The target is the type I-E CRISPR-associated protein Cse2/CasB from Gammaproteobacteria.

Target sequence: MTYWKLSDDERDKLKSWWVWLDDNCGDRAILRRASSPDDILLSEAFSKFIKQMPATWLSGERIQYTDASMIAAVVARIKVHNEKQSFAKSLAVPSGDKSNHPLSELRFSQLQKSRSEQEFFTRICRAIQLIGGKVNIISITEDMLQWLLEFRQGQARKPQQRLAVRWANDYYANLKN

Starting minibinder sequence: DERLARLRRQLRRLARRLRRTLARLARVNAEDADSEESAADRRRRARRYRRSADDILGAIFRIFQRMEQ

The predicted pose of the binder on its target:
Amino acid sequence: MTYWKLSDDERDKLKSWWVWLDDNCGDRAILRRASSPDDILLSEAFSKFIKQMPATWLSGERIQYTDASMIAAVVARIKVHNEKQSFAKSLAVPSGDKSNHPLSELRFSQLQKSRSEQEFFTRICRAIQLIGGKVNIISITEDMLQWLLEFRQGQARKPQQRLAVRWANDYYANLKN
Amino acid sequence: DERLARLRRQLRRLARRLRRTLARLARVNAEDADSEESAADRRRRARRYRRSADDILGAIFRIFQRMEQ
Repeated sequence: MTYWKLSDDERDKLKSWWVWLDDNCGDRAILRRASSPDDILLSEAFSKFIKQMPATWLSGERIQYTDASMIAAVVARIKVHNEKQSFAKSLAVPSGDKSNHPLSELRFSQLQKSRSEQEFFTRICRAIQLIGGKVNIISITEDMLQWLLEFRQGQARKPQQRLAVRWANDYYANLKN
Repeated sequence: DERLARLRRQLRRLARRLRRTLARLARVNAEDADSEESAADRRRRARRYRRSADDILGAIFRIFQRMEQ
């Protein structure tokens, strides 16, 4: 596996989970308040998440539980699912009455160069806040899992497969718009 | 029931182990900020702690399933 891709079943279940959170605000609040993915691992809210994802997530075959907790915490912060564009494009494209891109070039560089999983989590959450919570749930999930994979095992050999290259292309191409 | 009580005791022990393992992982990740000299060793330790945390969580989820039966 050279990079992360969610199956159709995983996409459907993750989106259904996100919709479920609207009717389960207590669980959403627990996940949204996490200062670290570790904070929620023993919570009933995280247990519900892992049980609603495919069986290979519950068994631990597909994804590390600590990575699943990062996804659960991040997804709980998303206010609107943006199916129209990638997460990285959302970092560059202004919304509402703002004239500047949501994430500054300095912050974009810092996000890409995060030196720990905790630092990456903190910066991702800040980025969602700066976007205004309108994020492509599938895109950000795949990107986070890819970042974690590359952080642990190294970048993909082909430059166009590297997350940082794909993000930079999406981000800088849209700054001029 | 004695079966449920035993399962709950196992859960409490596993939860304590998980919290300790996660604290060690957090410490290793904080050390990465300051030194290049042992970066490979830090990554190796972090990987070990993540694997341990995943094993413990798997055990916790299996106990949850047993308690529902």

All structures and binding outcomes here come from computed predictions rather than measurements.

## Step 1: L57W and I60L

Both substitutions fall in the binder's second helix, where Leu57 rests against target Leu41 and Tyr65, and Ile60 grazes target Leu42. Seemingly, the variant's predicted affinity is lower than that of the starting design, which remains the parent sequence. The variant cannot be placed reliably on the target. Tryptophan may be too bulky for position 57, but its effect is not separable from that of I60L.

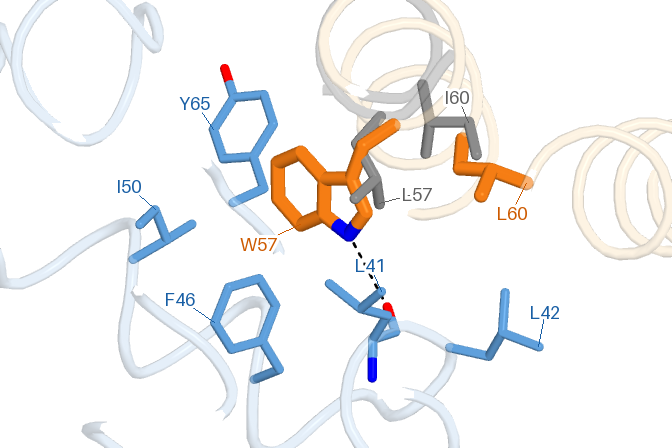
L57W and I60L near target Leu41, Leu42 and Tyr65, with old side chains gray, new ones orange and target residues blue. Dashes in these pictures mark polar contacts in a single prediction; the discussion ignores those that don't recur across predictions.

## Step 2: D54V

Binder Asp54, in helix 2, lies against target Gln64 and Tyr65 and hydrogen-bonds to the latter's backbone. Here is what D54V is predicted to do: it lowers affinity, so the parent sequence stands. No dependable binding arrangement emerges. Valine's side chain cannot form hydrogen bonds, so it probably removes a polar anchor.

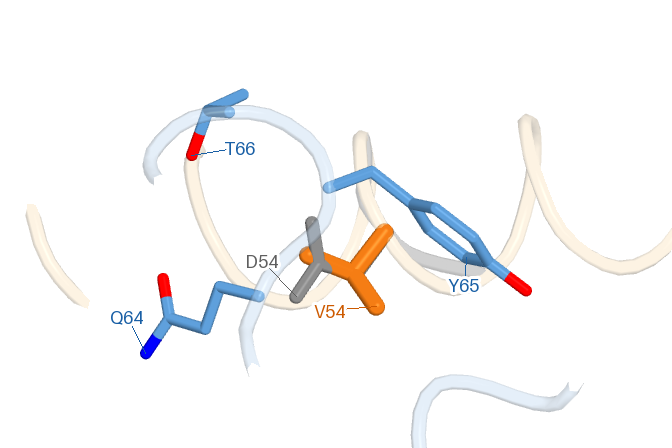
D54V, overlaid on the parent's pose, with target Gln64, Tyr65 and Thr66.

## Step 3: I60Y

Binder Ile60 makes only glancing contact with target Leu42. If the binder is given I60Y, it is expected to bind far better, and this variant becomes the parent sequence. Tyr60 settles against Leu42. The longer, broader aromatic side chain plausibly covers hydrophobic surface that isoleucine hardly reaches.

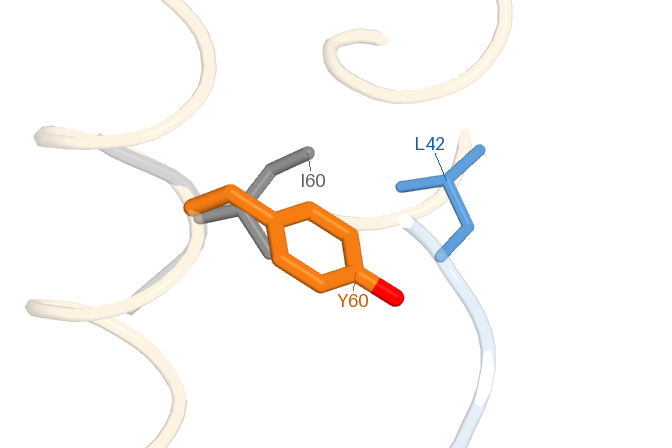
I60Y beside target Leu42.

## Step 4: R19M and N29L

In binder helix 1, Arg19 leans on target Leu42, while Asn29 has no lasting partner on the target. The predicted verdict for this pair is a greatly impaired binder, and neither substitution is kept. Neither new side chain holds a target contact, and two other binder contacts disappear: Ala15 with target Leu42, and Leu22 with target Leu41. This suggests that helix 1 loosens from the hydrophobic patch, though either substitution could contribute.

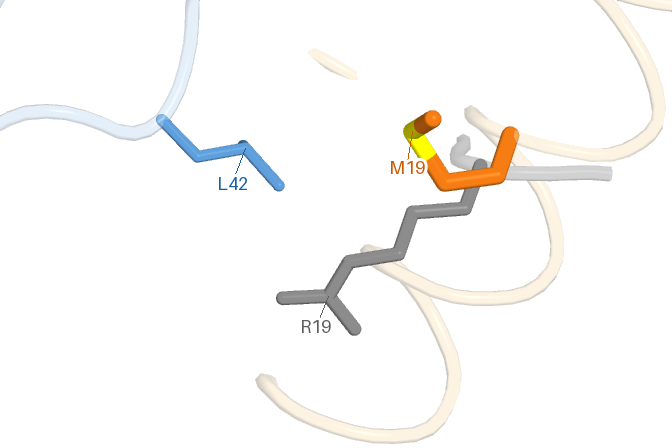
R19M beside target Leu42.

## Step 5: G58L and E68D

In binder helix 2, Gly58 brushes target Tyr65 and Glu68 forms a salt bridge with target Lys51. The variant shows poorer predicted binding and is set aside. Binder Leu58 reaches target Ser59, and the shorter Asp68 preserves the salt bridge. These contacts do not explain the decline.

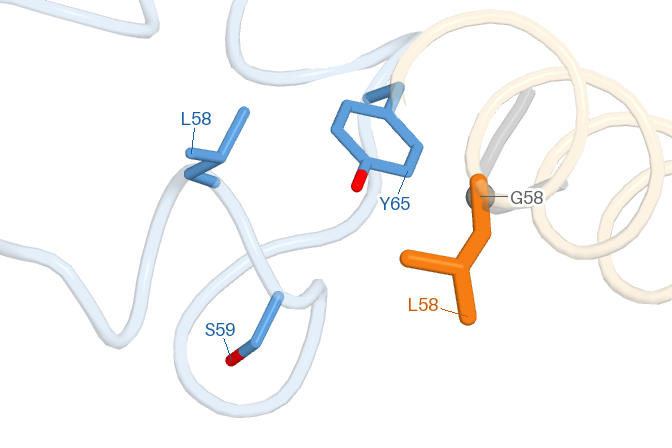
G58L with target Leu58, Ser59 and Tyr65.

## Step 6: R50Y and L57F

Binder Arg50, in helix 2, touches target Thr66 and pairs with Glu117, close to the target's like-charged Arg152. Binder Leu57 sits against target Leu41 and Tyr65. The variant's computed affinity appears lower than that of the parent sequence, which is retained.

Tyr50 replaces the salt bridge with a hydrogen bond to Glu117, and binder Arg47 gains one to the Arg152 backbone. Phe57 adds contact with target Phe46, but binder Phe61 loses target Phe46 and Tyr65 while picking up Lys51, and binder Gln65 leaves target Leu58. The new ring may displace Phe61, and the lost charge at position 50 may also matter.

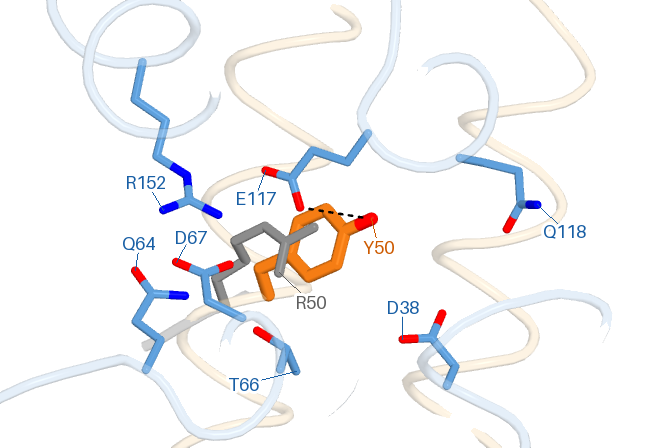
R50Y among target Asp38, Thr66, Glu117 and Arg152.

## Step 7: R47E and R50F

Binder Arg47 has no persistent target contact, whereas Arg50, a helical turn away, pairs with target Glu117. Here is what the two substitutions do in the prediction: they lower affinity sharply, and both are dropped. The binder's placement becomes uncertain. Removing two positive charges and adding a negative one may suit the surroundings of Glu117 poorly.

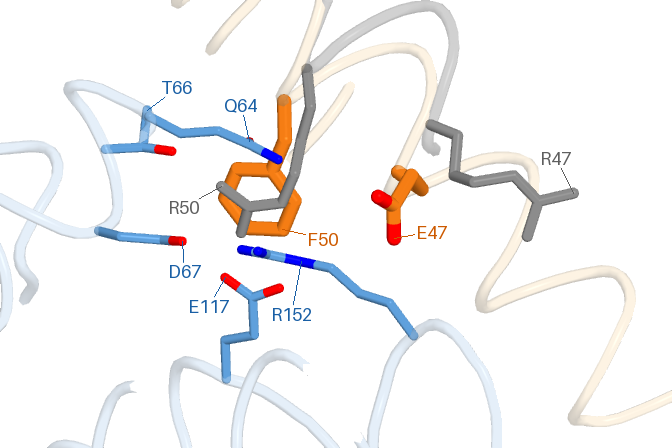
R47E and R50F near target Thr66, Asp67, Glu117 and Arg152.

## Step 8: D54L and E68D

Binder Asp54 touches target Gln64 and hydrogen-bonds to the target's Tyr65 backbone, while binder Glu68 pairs with target Lys51. Given these substitutions, the binder is expected to bind worse, so the parent sequence stays. Asp68 keeps the salt bridge, and binder Phe64 gains contact with target Ser47. Leu54 still meets Gln64 but lacks the hydrogen bond. As with valine, lost polarity is a plausible cost, although E68D is never tested alone.

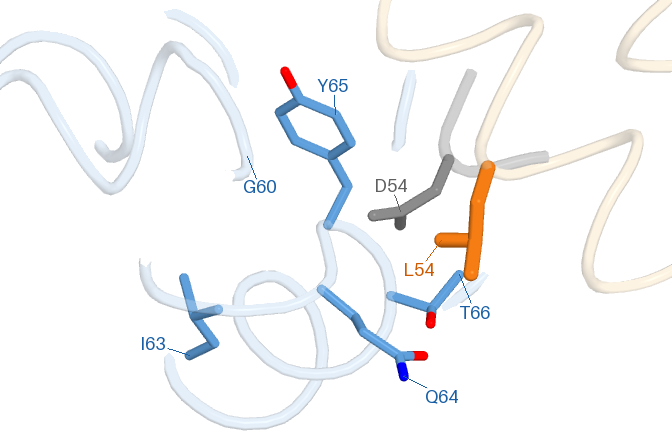
D54L with target Gln64, Tyr65 and Thr66.

## Step 9: R50Q and D54N

Neutral amides replace binder Arg50, the partner of target Glu117, and binder Asp54, which bonds to the backbone of target Tyr65. The computed verdict is an impaired binder, and the pair is not carried forward. Gln50 hydrogen-bonds to target Thr66 and Glu117, and Asn54 retains the backbone bond, but binder Ala15 loses target Leu42. With position 54 still anchored, the missing salt bridge is one possible explanation.

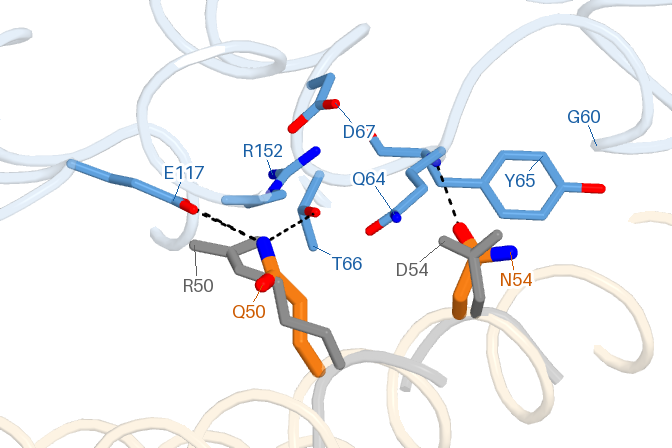
R50Q and D54N with target Gln64, Tyr65, Thr66 and Glu117.

## Step 10: L57R and Y60Q

Binder Leu57 covers target Leu41 and Tyr65, and binder Tyr60 covers target Leu42. The variant shows much poorer predicted binding and is discarded. It has no trustworthy bound structure. Charged and polar side chains are costly to bury, so both probably fit this hydrophobic surface badly.

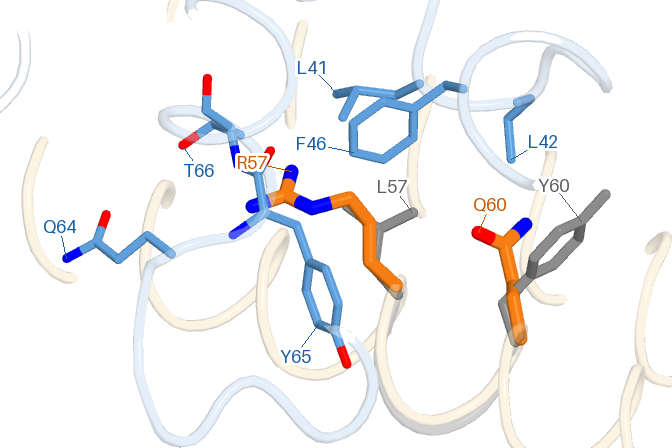
L57R and Y60Q, overlaid on the parent's pose, near target Leu41, Leu42 and Tyr65.

## Step 11: F64W and Q65D

Near the end of binder helix 2, Phe64 has no consistent target contact and Gln65 rests on target Leu58. The variant's modelled affinity comes out higher, making it the new parent sequence.

Trp64 lies against target Glu44 and Ser47, while Asp65 keeps the Leu58 contact and forms a salt bridge with target Lys51. The larger ring, the complementary charge or both may strengthen this end of the interface. Elsewhere, binder Arg50 switches from target Glu117 to Asp38, away from Arg152, and binder Asp54 eases off target Gln64.

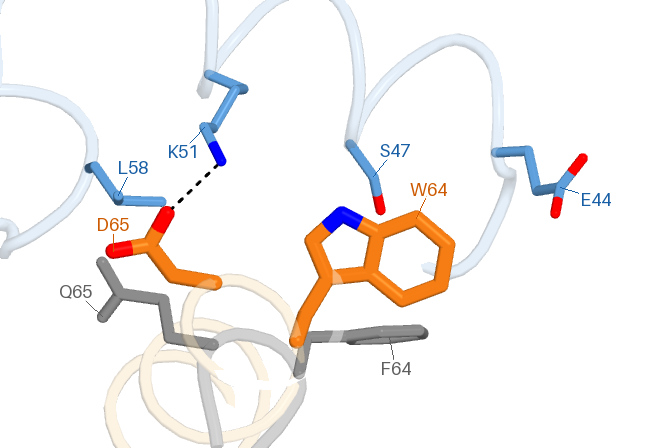
F64W and Q65D with target Glu44, Ser47, Lys51 and Leu58.

## Step 12: L25W and Y60I

Binder Leu25, in helix 1, just reaches target Asp38, and binder Tyr60 lies on target Leu42. Here is the predicted effect: affinity falls steeply, and the parent sequence is unchanged. No reliable complex is obtained. Undoing the gain from step 3 probably contributes, while the effect of Trp25 itself is unresolved.

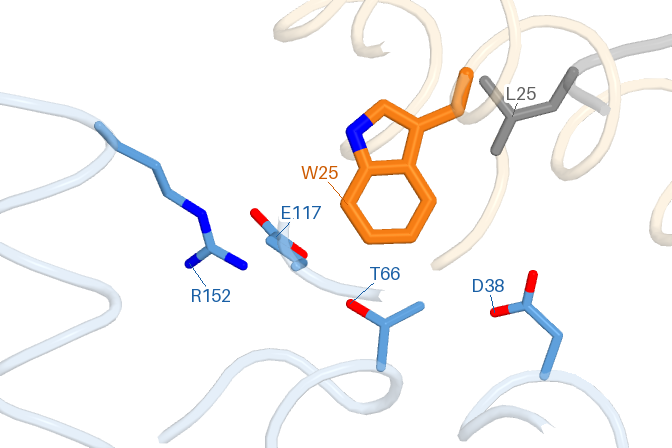
L25W near target Asp38, Thr66, Glu117 and Arg152.

## Step 13: D54N and G58A

Binder Asp54 now only skims target Gln64 and Tyr65, and binder Gly58 scarcely meets that tyrosine. If given both substitutions, the binder is predicted to bind worse, so neither is adopted.

Asn54 hydrogen-bonds to the backbones of target Gly60 and Tyr65, and Ala58 presses on Tyr65. Binder Arg50 leaves target Asp38 and Thr66 for Glu117 and Arg152. The contacts offer no clear cause. Both variants that enlarge Gly58 lose ground, hinting at limited room there, but each carries a second substitution.

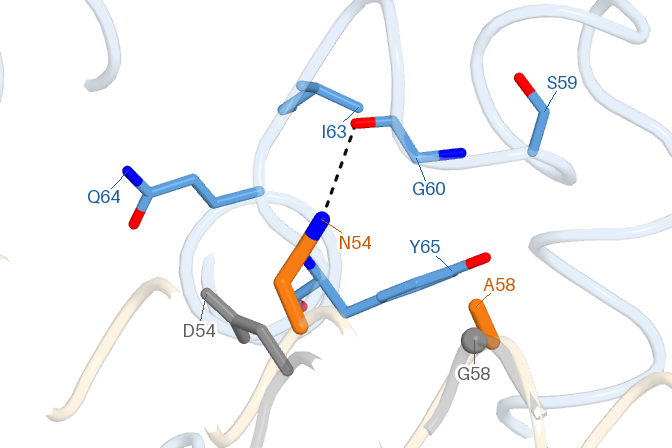
D54N and G58A with target Gly60, Gln64 and Tyr65.

## Step 14: L25K and D54N

Binder Leu25 has marginal contact with target Asp38, as binder Asp54 does with target Gln64 and Tyr65. The predicted verdict is an improved binder, and both substitutions enter the parent sequence.

Lys25 forms a salt bridge with Asp38. Asn54 hydrogen-bonds to target Gln64 and Thr66 and to the backbones of Tyr65 and Thr66. Binder Arg50 trades target Asp38 and Thr66 for Glu117 and Gln64, again near Arg152. Each of the two target acids now has a positive partner, which may explain the gain. D54N also appears in two losing variants, so its value may depend on context, and neither substitution is tested alone.

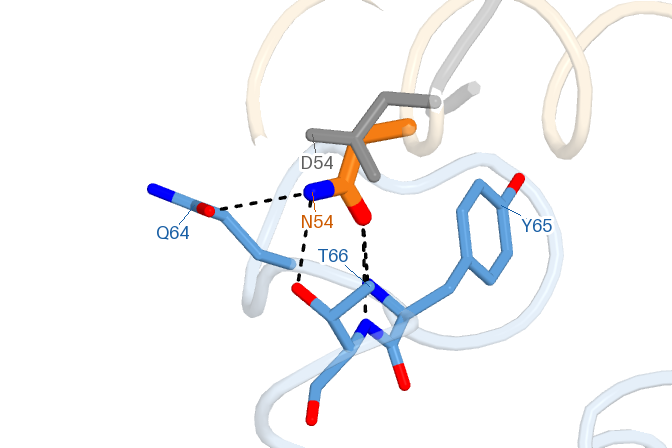
D54N with target Gln64, Tyr65 and Thr66.

## Step 15: N29Q

Binder Asn29, in helix 1, makes no sustained contact with the target. The N29Q variant shows essentially unchanged predicted binding, and the parent sequence is kept. Gln29 also finds no stable partner, so the longer amide apparently adds little.

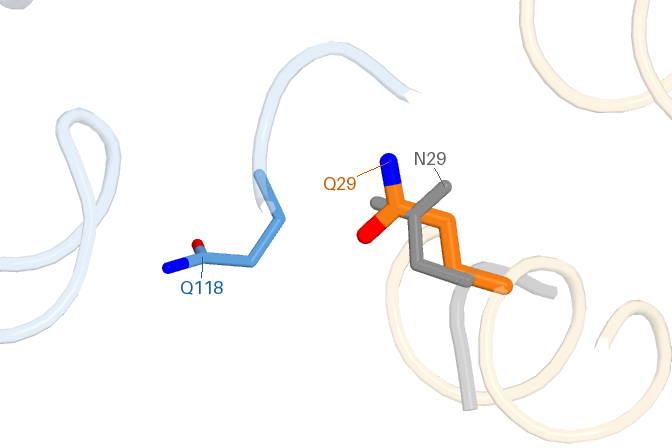
N29Q with target Gln118.

## Step 16: R48A

Binder Arg48, in helix 2, does not steadily engage the target. The variant's predicted affinity seems about the same as that of the parent sequence, which stays. Ala48 is likewise unengaged, consistent with a position outside the interface.

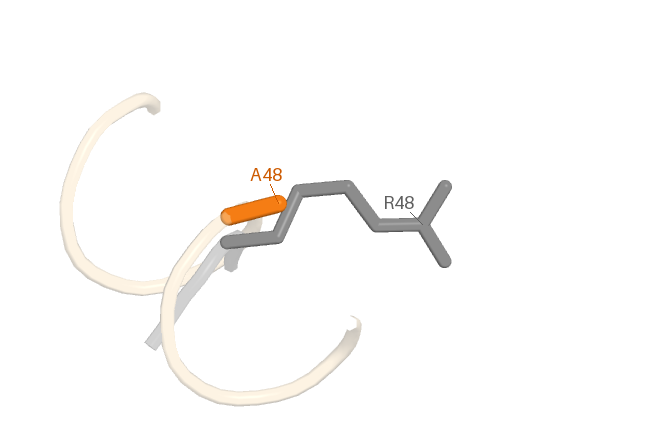
R48A, with no target residue near enough to draw.

## The resulting design

The best design carries L25K, D54N, I60Y, F64W and Q65D. It is predicted to bind far better than the starting design, with a confidently modelled interface.

Final sequence: DERLARLRRQLRRLARRLRRTLARKARVNAEDADSEESAADRRRRARRYRRSANDILGAYFRIWDRMEQ

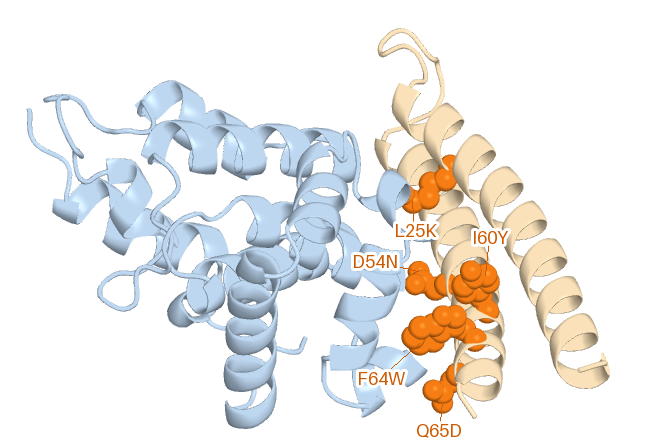
The final complex, with the target pale blue, the binder pale orange and side chains that differ from the start as orange spheres.

## What this target wants

The predictions favor hydrophobic cover for target Leu41 and Leu42, supplied by binder Ala15, Leu18, Leu22, Leu57 and Tyr60, with Arg19 lying alongside. Tyrosine at position 60 gives the clearest single gain. Binder Phe61 extends this core across target Phe46, Ile50, Leu58 and Tyr65.

Around the core, they favor matched charges and hydrogen bonds: Lys25 for target Asp38, Arg50 for target Glu117, and a small polar residue at 54 for the target backbone around Tyr65. A large aromatic at binder position 64 together with an acid at 65 suits target Ser47 and Lys51.

They disfavor aliphatic residues at binder position 54. Paired substitutions also argue, less directly, against removing the charge at 50, replacing Arg19, Leu57 or Tyr60, enlarging Gly58 and shortening Glu68. An added contact does not by itself ensure better predicted binding.